# Reshaping a minibinder against a tRNA methyltransferase

The target was the tRNA (guanine-N(7)-)-methyltransferase of Mycoplasmopsis agalactiae, possibly just one domain of it. The site combined helices bearing nonpolar patches and lysines with a loop rich in basic residues.

Target sequence: MRLRYDKNAEGKLEMFNYLIKQGDSKILLDDKTVLEIGMGKGEMIVELAKAHPELNFIGLEKYPTVAAKCIKKANEYNLSNFKILIDDAFKVDEIFEGQCKVIWLTFSDPWPKARHEKRRLTHPLFLEKYRKILDKDGILKFKSDNDGLYEFSLSSLQNSNWRIIDHGIDLHNSKYNENNYQTGYERKWSARGKKINYIFAQKGE

Starting minibinder, 92 residues: NEALLREGQRVLRELQRALRRFERRRRRRGGGSENEDEEDVREHEAEYLLGFFEETVEEFADEENPSSDDVLLLDATVEWIAQYLPAFIAAQ

Predicted starting complex, target first:
Amino acid sequence: MRLRYDKNAEGKLEMFNYLIKQGDSKILLDDKTVLEIGMGKGEMIVELAKAHPELNFIGLEKYPTVAAKCIKKANEYNLSNFKILIDDAFKVDEIFEGQCKVIWLTFSDPWPKARHEKRRLTHPLFLEKYRKILDKDGILKFKSDNDGLYEFSLSSLQNSNWRIIDHGIDLHNSKYNENNYQTGYERKWSARGKKINYIFAQKGE
Amino acid sequence: NEALLREGQRVLRELQRALRRFERRRRRRGGGSENEDEEDVREHEAEYLLGFFEETVEEFADEENPSSDDVLLLDATVEWIAQYLPAFIAAQ
Repeated sequence: MRLRYDKNAEGKLEMFNYLIKQGDSKILLDDKTVLEIGMGKGEMIVELAKAHPELNFIGLEKYPTVAAKCIKKANEYNLSNFKILIDDAFKVDEIFEGQCKVIWLTFSDPWPKARHEKRRLTHPLFLEKYRKILDKDGILKFKSDNDGLYEFSLSSLQNSNWRIIDHGIDLHNSKYNENNYQTGYERKWSARGKKINYIFAQKGE
Repeated sequence: NEALLREGQRVLRELQRALRRFERRRRRRGGGSENEDEEDVREHEAEYLLGFFEETVEEFADEENPSSDDVLLLDATVEWIAQYLPAFIAAQ
């Protein structure tokens, strides 16, 4: 029998220390864990991990090549509190066990057509999954440039037994900007005058 | 690493053309089938990944002294996207 090396992007990425290796066991969350669902290029999460060495950061991304964009900076920072998981966000309640401190949703896909609303990461289907893995004192944090997604998300949270702590349409002029780490996407649209929406919420019972 | 850049640019152009062909076929059909939702998702995902790939190629081309990490990222991206997207776009 001949062994053949698979040189796909996922295989090459497994040589880095940040990937969570697939296994039978669920990945354990605790009250010092911050989860970003749809981490994209990881521009925000690597800065957060650098700034908060006492916390653990997990980025979930469907596309390994997109997630890989942050590895160079993670290496430069020599991060030991940052991991990447390559999987579908719909599986978050199958992947994880325990409850985390923060769930971040950053610039998630708005899916503007009504027939796609179940794909939005703030749809009630996803909110019930987040309820299982977010600590009762934990915070769901949302930021987006899409006004339609923002309005949908507010309604979805209000109708799904979530308590909205605060929200607004101009994050960069809010009191929350002091601790906001901007992505490249965020900077690009802000430079063009687009305001960034935000929502902070806690799960209800 | 001019050869890797040229390979990346070639793959990018091929995939851009493949996506445009997919979009034209959809418009000619006019939609209105149960497969329309699946095709919406495929088109949406392909547009996202191609935009990302184009950005990656452009950033590599602009780097005067690419690091070993820069080279590995482009090489892995070209390999992965060349395997993933053609099958994804062509599935019809």

None of these binders was made or assayed, so all structures and binding effects are predictions.

Binder helix 2 ran from the target's basic loop, around R115, past Y63 to K41 and K69. Binder helix 3 lay over target A9, F16, P64 and T65. Each mutant was built from and compared with the reference, meaning the best design up to that point.

## Helix 3 and its neighbours

The first mutant was F52->V + E63->D + W80->I. Binder F52 had rested on target K41, T65, V66 and K69, and W80 on target A9, P64 and T65, while E63 had no lasting partner. Computed binding went up, and this became the reference. V52 kept target V66 and K69, I80 added target L13, and binder E55 and T56 gained polar contacts with target K69. Smaller side chains may have let the helices settle differently, though no single mutation could be credited.

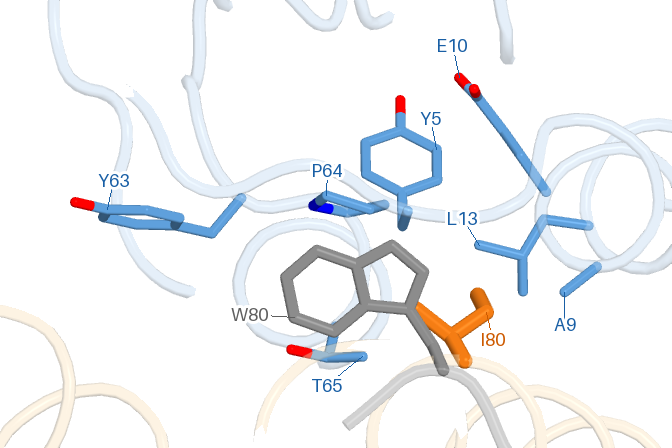
W80->I near target A9, L13, P64 and T65, with the old side chain gray, the new one orange and target residues blue. The close-ups each come from a single predicted structure, whose polar contacts are dashed; the text counts only contacts that most of the models share.

In G31->P + D69->K + L72->I + E79->D, the glycine had been free of the target. Binder D69 had touched target F16 and hydrogen-bonded to N75, L72 had covered target M15 and F16, and E79 had paired with target K12. The mutant was predicted to bind worse. I72 held only F16, and the shorter D79 lost its salt bridge and sat near target D6. Charge repulsion and thinner packing may both have contributed.

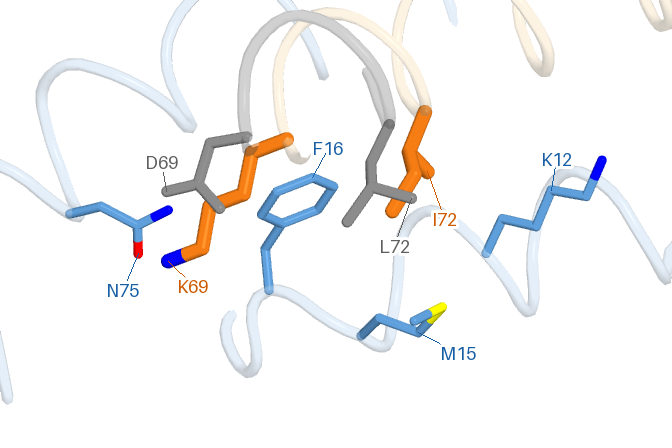
D69->K + L72->I beside target K12, M15, F16 and N75.

L72->I + E79->D + Q83->G repeated two of those mutations and removed a glutamine that had grazed target D6 and A9. Predicted binding was essentially unchanged, and the reference stayed. Here I72 kept both target M15 and F16, and D79 paired with target K12, so their contacts seemed to depend on the accompanying mutations.

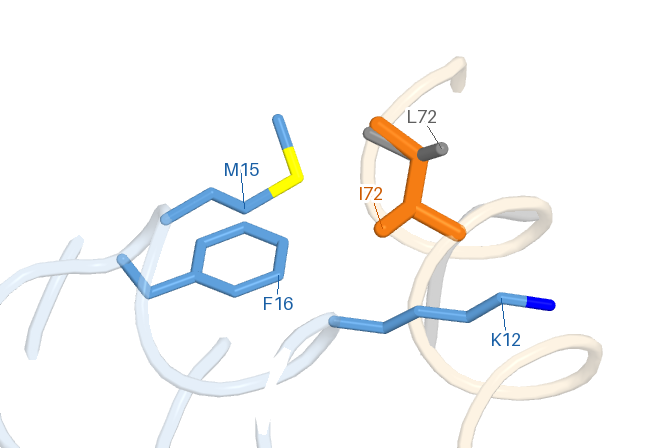
L72->I with target K12, M15 and F16.

## Along both contact helices

D40->E + E45->V + D70->E + I80->T altered three acids and the isoleucine on target A9, L13, P64 and T65. Binder D40 had engaged target K113, R115 and H116, E45 target K62 and Y63, and D70 target K72. Computed binding held about level, and nothing was carried forward. E40 and E70 preserved their salt bridges, V45 only leaned on Y63, and T80 kept A9 and T65. New packing elsewhere, including binder Y84 on target P64, perhaps offset the losses.

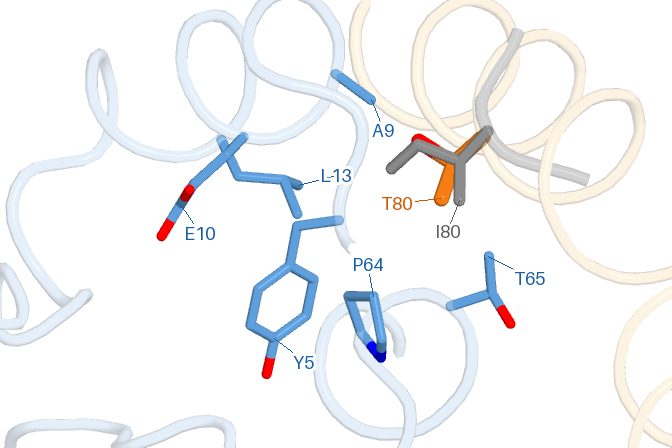
I80->T among target A9, L13, P64 and T65.

Next came H44->W + E45->V + E55->W + F88->M. Binder H44 had contacted target D109 and W111, E45 target K62 and Y63, and F88 target L3, while E55 had bridged target K41 and K69. Predicted binding fell sharply. The binder could not be placed reliably, so its new contacts were unknown. Since V45 had been tolerated before, the two bulky tryptophans and the loss of the E55 charge were plausible suspects.

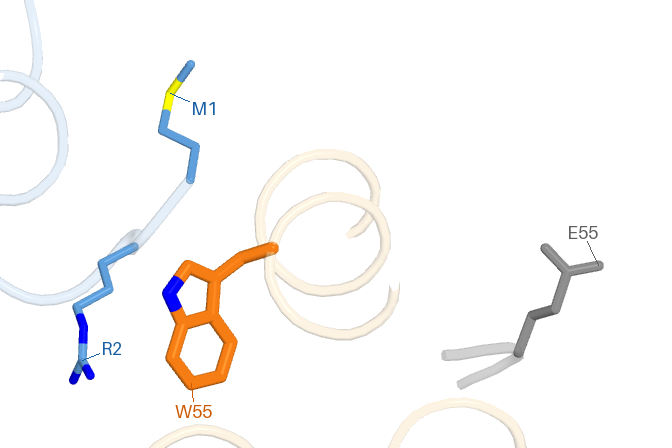
E55->W near target M1 and R2, with the old binder laid onto the new pose.

Y48->I + D69->L + D70->R replaced a tyrosine lying on target Y63 and V66, an aspartate at target F16 and N75, and the partner of target K72. The mutant was predicted to bind about as well as the reference, which was retained. I48 kept Y63, R70 made no lasting contact, and L69 lay against F16, K72 and N75. The leucine's packing may have compensated for the missing salt bridge.

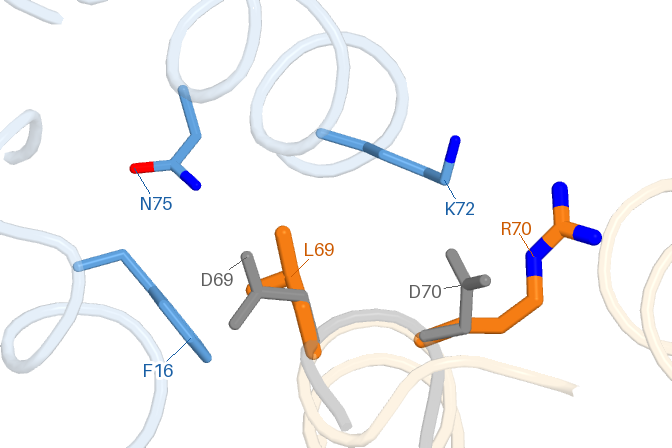
D69->L + D70->R beside target F16, K72 and N75.

Before D40->Y + L49->M + I80->R + Q83->F, binder D40 had held the basic loop and L49 had touched target L3 and Y63. I80 had occupied the patch around target L13, with Q83 at its fringe. These mutations were predicted to weaken binding greatly. The binder shifted, Y40 formed no salt bridges, and R80 merely brushed target Y63 and T65. Placing a charge on a largely nonpolar patch while removing one from the basic loop was a likely cause.

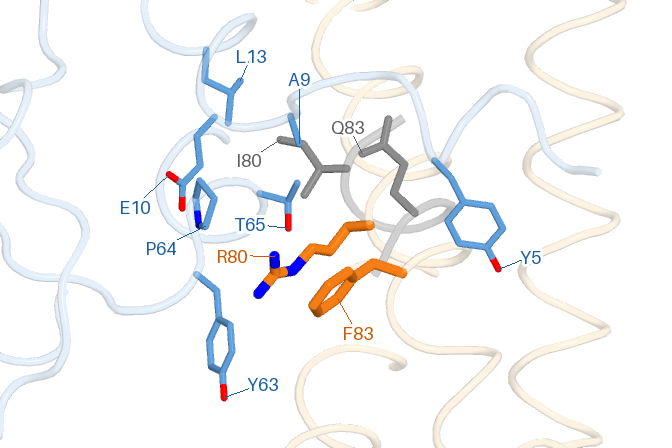
I80->R + Q83->F near target Y5, A9, L13, Y63 and T65.

## Around target K12, M15 and F16

E64->P + D69->K + L74->F + E79->D changed two positions without steady target contacts, along with binder D69, at target F16 and N75, and E79, at target K12. This mutant was predicted to bind better and became the reference. Binder K69 only skimmed its neighbours, D79 kept the salt bridge, and Y84 gained target P64. The contacts did not readily explain the gain. Binder P64 and F74 stayed off the target, but might have stiffened a loop or improved the binder's own packing.

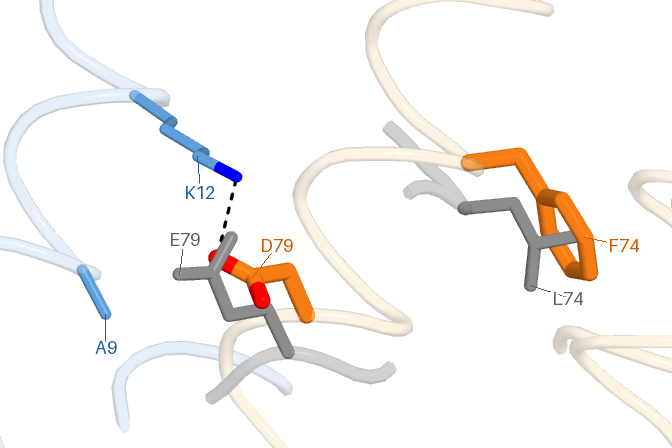
E79->D + L74->F with target A9 and K12.

Of the residues changed in F22->L + E23->R + S68->A + L72->I, only L72 had steadily touched the target, now at M15 alone. Computed binding slipped slightly. I72 added target F16, but binder E55 lost target K69, and binder R26 came near the like-charged target R115. Those indirect changes may have outweighed the added packing.

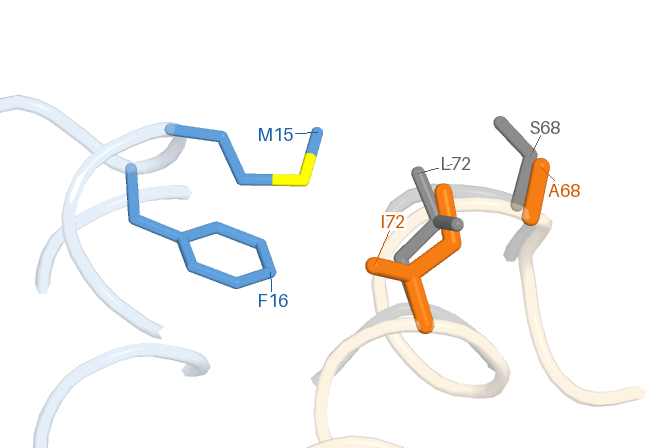
L72->I + S68->A beside target M15 and F16.

S68->A + L72->I + Q83->G left helix 1 alone and included Q83, which had lightly met target Y5, D6 and A9. No appreciable change in binding was predicted, and the reference stood. I72 again reached target M15 and F16, and helix 1 gained contacts with target L3, while binder Y48 lost target Y63 and E55 lost target K69. Gains and losses apparently cancelled.

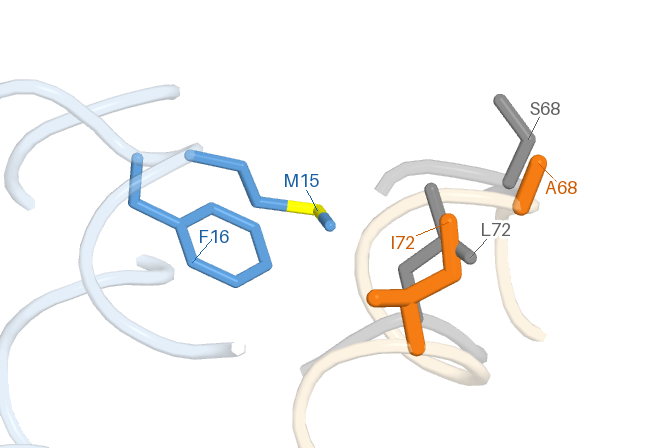
L72->I + S68->A, shown with target M15 and F16.

## The centre and the basic loop

V52->W + T77->H + I81->T involved the middle of the interface, where binder V52 had touched target K41, V66 and K69, and both T77 and I81 had met target T65. Computed binding dropped steeply. W52 kept the same partners, H77 added target K69, and T81 nearly lost T65. Crowding, together with poorer packing at position 81, seemed plausible, although the contacts alone did not account for so large a fall.

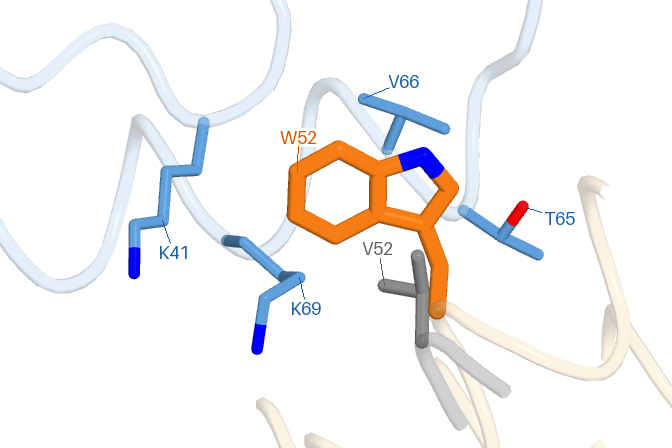
V52->W among target K41, T65, V66 and K69.

In D40->W + H44->F + K69->W + A90->I, binder D40 had paired with target K113 and R115, and H44 had hydrogen-bonded to target D109 while lying on W111. The other two had made only glancing contacts. The set was predicted to weaken binding. W40 touched only target H116, F44 only W111, and W69 lay on target F16 and N75. As with tyrosine earlier, an aromatic ring at position 40 probably could not replace an acid facing two positive charges.

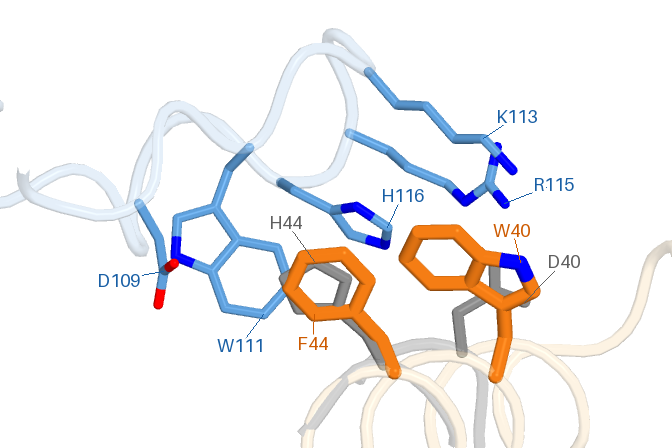
D40->W + H44->F at target D109, W111, K113, R115 and H116.

D37->L + H44->L + Q83->D replaced the hydrogen-bond partners of target H116 and D109, plus the loosely engaged glutamine. Predicted binding stayed much the same, so the reference was kept. L37 rested on target R115 and H116, and L44 on target W111. D83 paired with target R2 and K12, but lay near target D6, and binder D79 lost K12. The hydrogen bond to D109 thus appeared dispensable, at least in this combination.

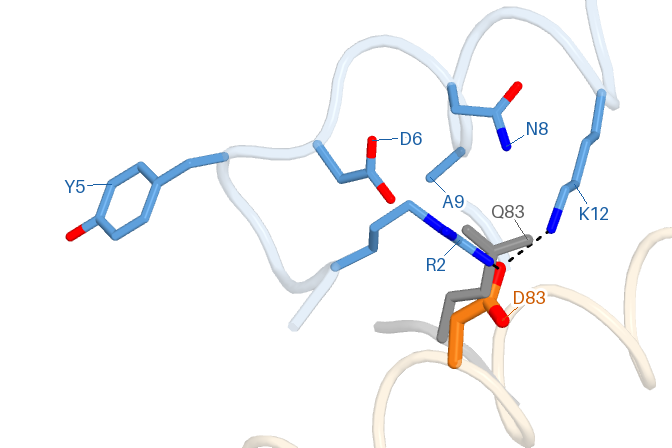
Q83->D near target R2, Y5, D6 and K12.

## The target's N-terminal helix

E14->R + E23->R + I80->W reversed two charges with no steady target partners and restored tryptophan where I80 had touched target A9, E10, L13, P64 and T65. Computed binding hardly moved, and the mutations were not kept. W80 contacted A9, P64 and T65, while binder E7 gained a salt bridge to target R2. Position 80 seemed to accept either nonpolar residue, a reason not to credit isoleucine alone for the first mutant's gain.

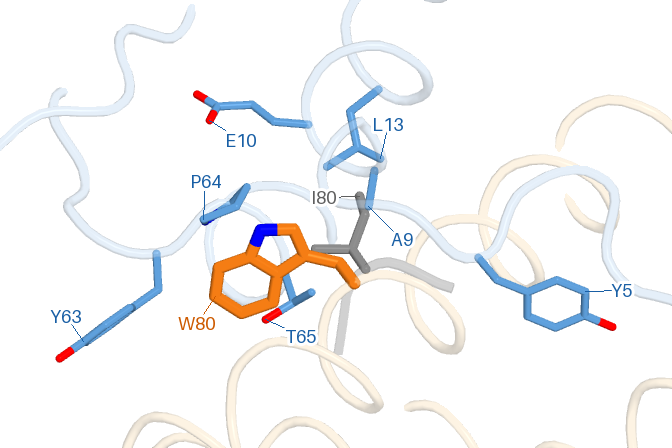
I80->W among target A9, E10, L13, P64 and T65.

In L72->I + Q83->G + L85->T, binder L72 had touched target M15, Q83 had grazed target Y5, D6 and A9, and L85 had no regular partner. The combination was predicted to strengthen binding and became the reference. I72 spanned target M15 and F16, binder E36 regained target R115, and D40 regained its hydrogen bond to target H116. G83 and T85 stayed clear of the target. The first two mutations had been neutral alongside S68->A, which suggested an indirect benefit from T85 or from keeping S68.

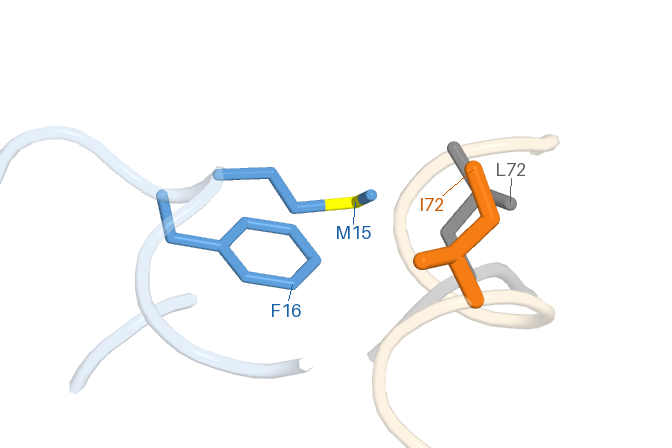
L72->I against target M15 and F16.

## The whole interface

That mutant was the best overall, with a confidently modelled interface and far better predicted binding than the start. It carried F52->V + E63->D + E64->P + D69->K + L72->I + L74->F + E79->D + W80->I + Q83->G + L85->T.

Final sequence: NEALLREGQRVLRELQRALRRFERRRRRRGGGSENEDEEDVREHEAEYLLGVFEETVEEFADDPNPSSKDVILFDATVDIIAGYTPAFIAAQ

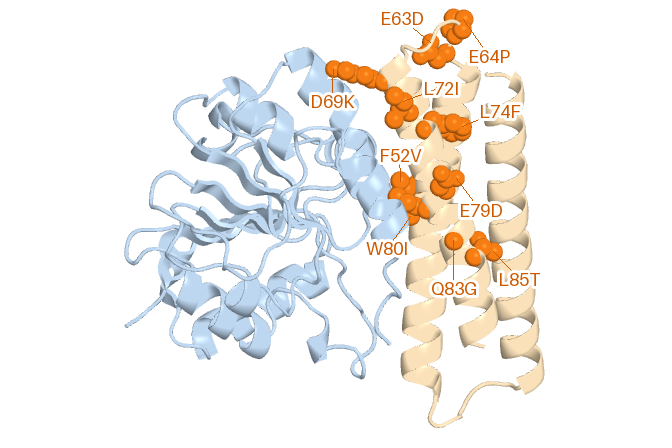
The final complex, with the target pale blue, the binder pale orange and side chains that differ from the start as orange spheres.

The predictions favored acids facing the target's positive charges: binder E36, D37 and D40 at the basic loop, E55 and E59 around target K69, and an acid at position 79 near target K12. Between them, they favored nonpolar packing, with binder V41 on target W111, Y48 and L49 on target Y63, a compact V52 on target V66, and I72 and L73 on target F16. Binder T77 and I81 covered target T65, beside an uncharged residue at position 80.

Binder positions 44, 45, 48 and 70 tolerated some substitutions, and mutations outside the interface accompanied every predicted gain. The choices to avoid were aromatics at position 40, arginine at 80, and tryptophan at 44, 52 or 55, as well as histidine at 77 with threonine at 81. Each appeared only in combinations predicted to bind worse, so its individual cost remained an inference.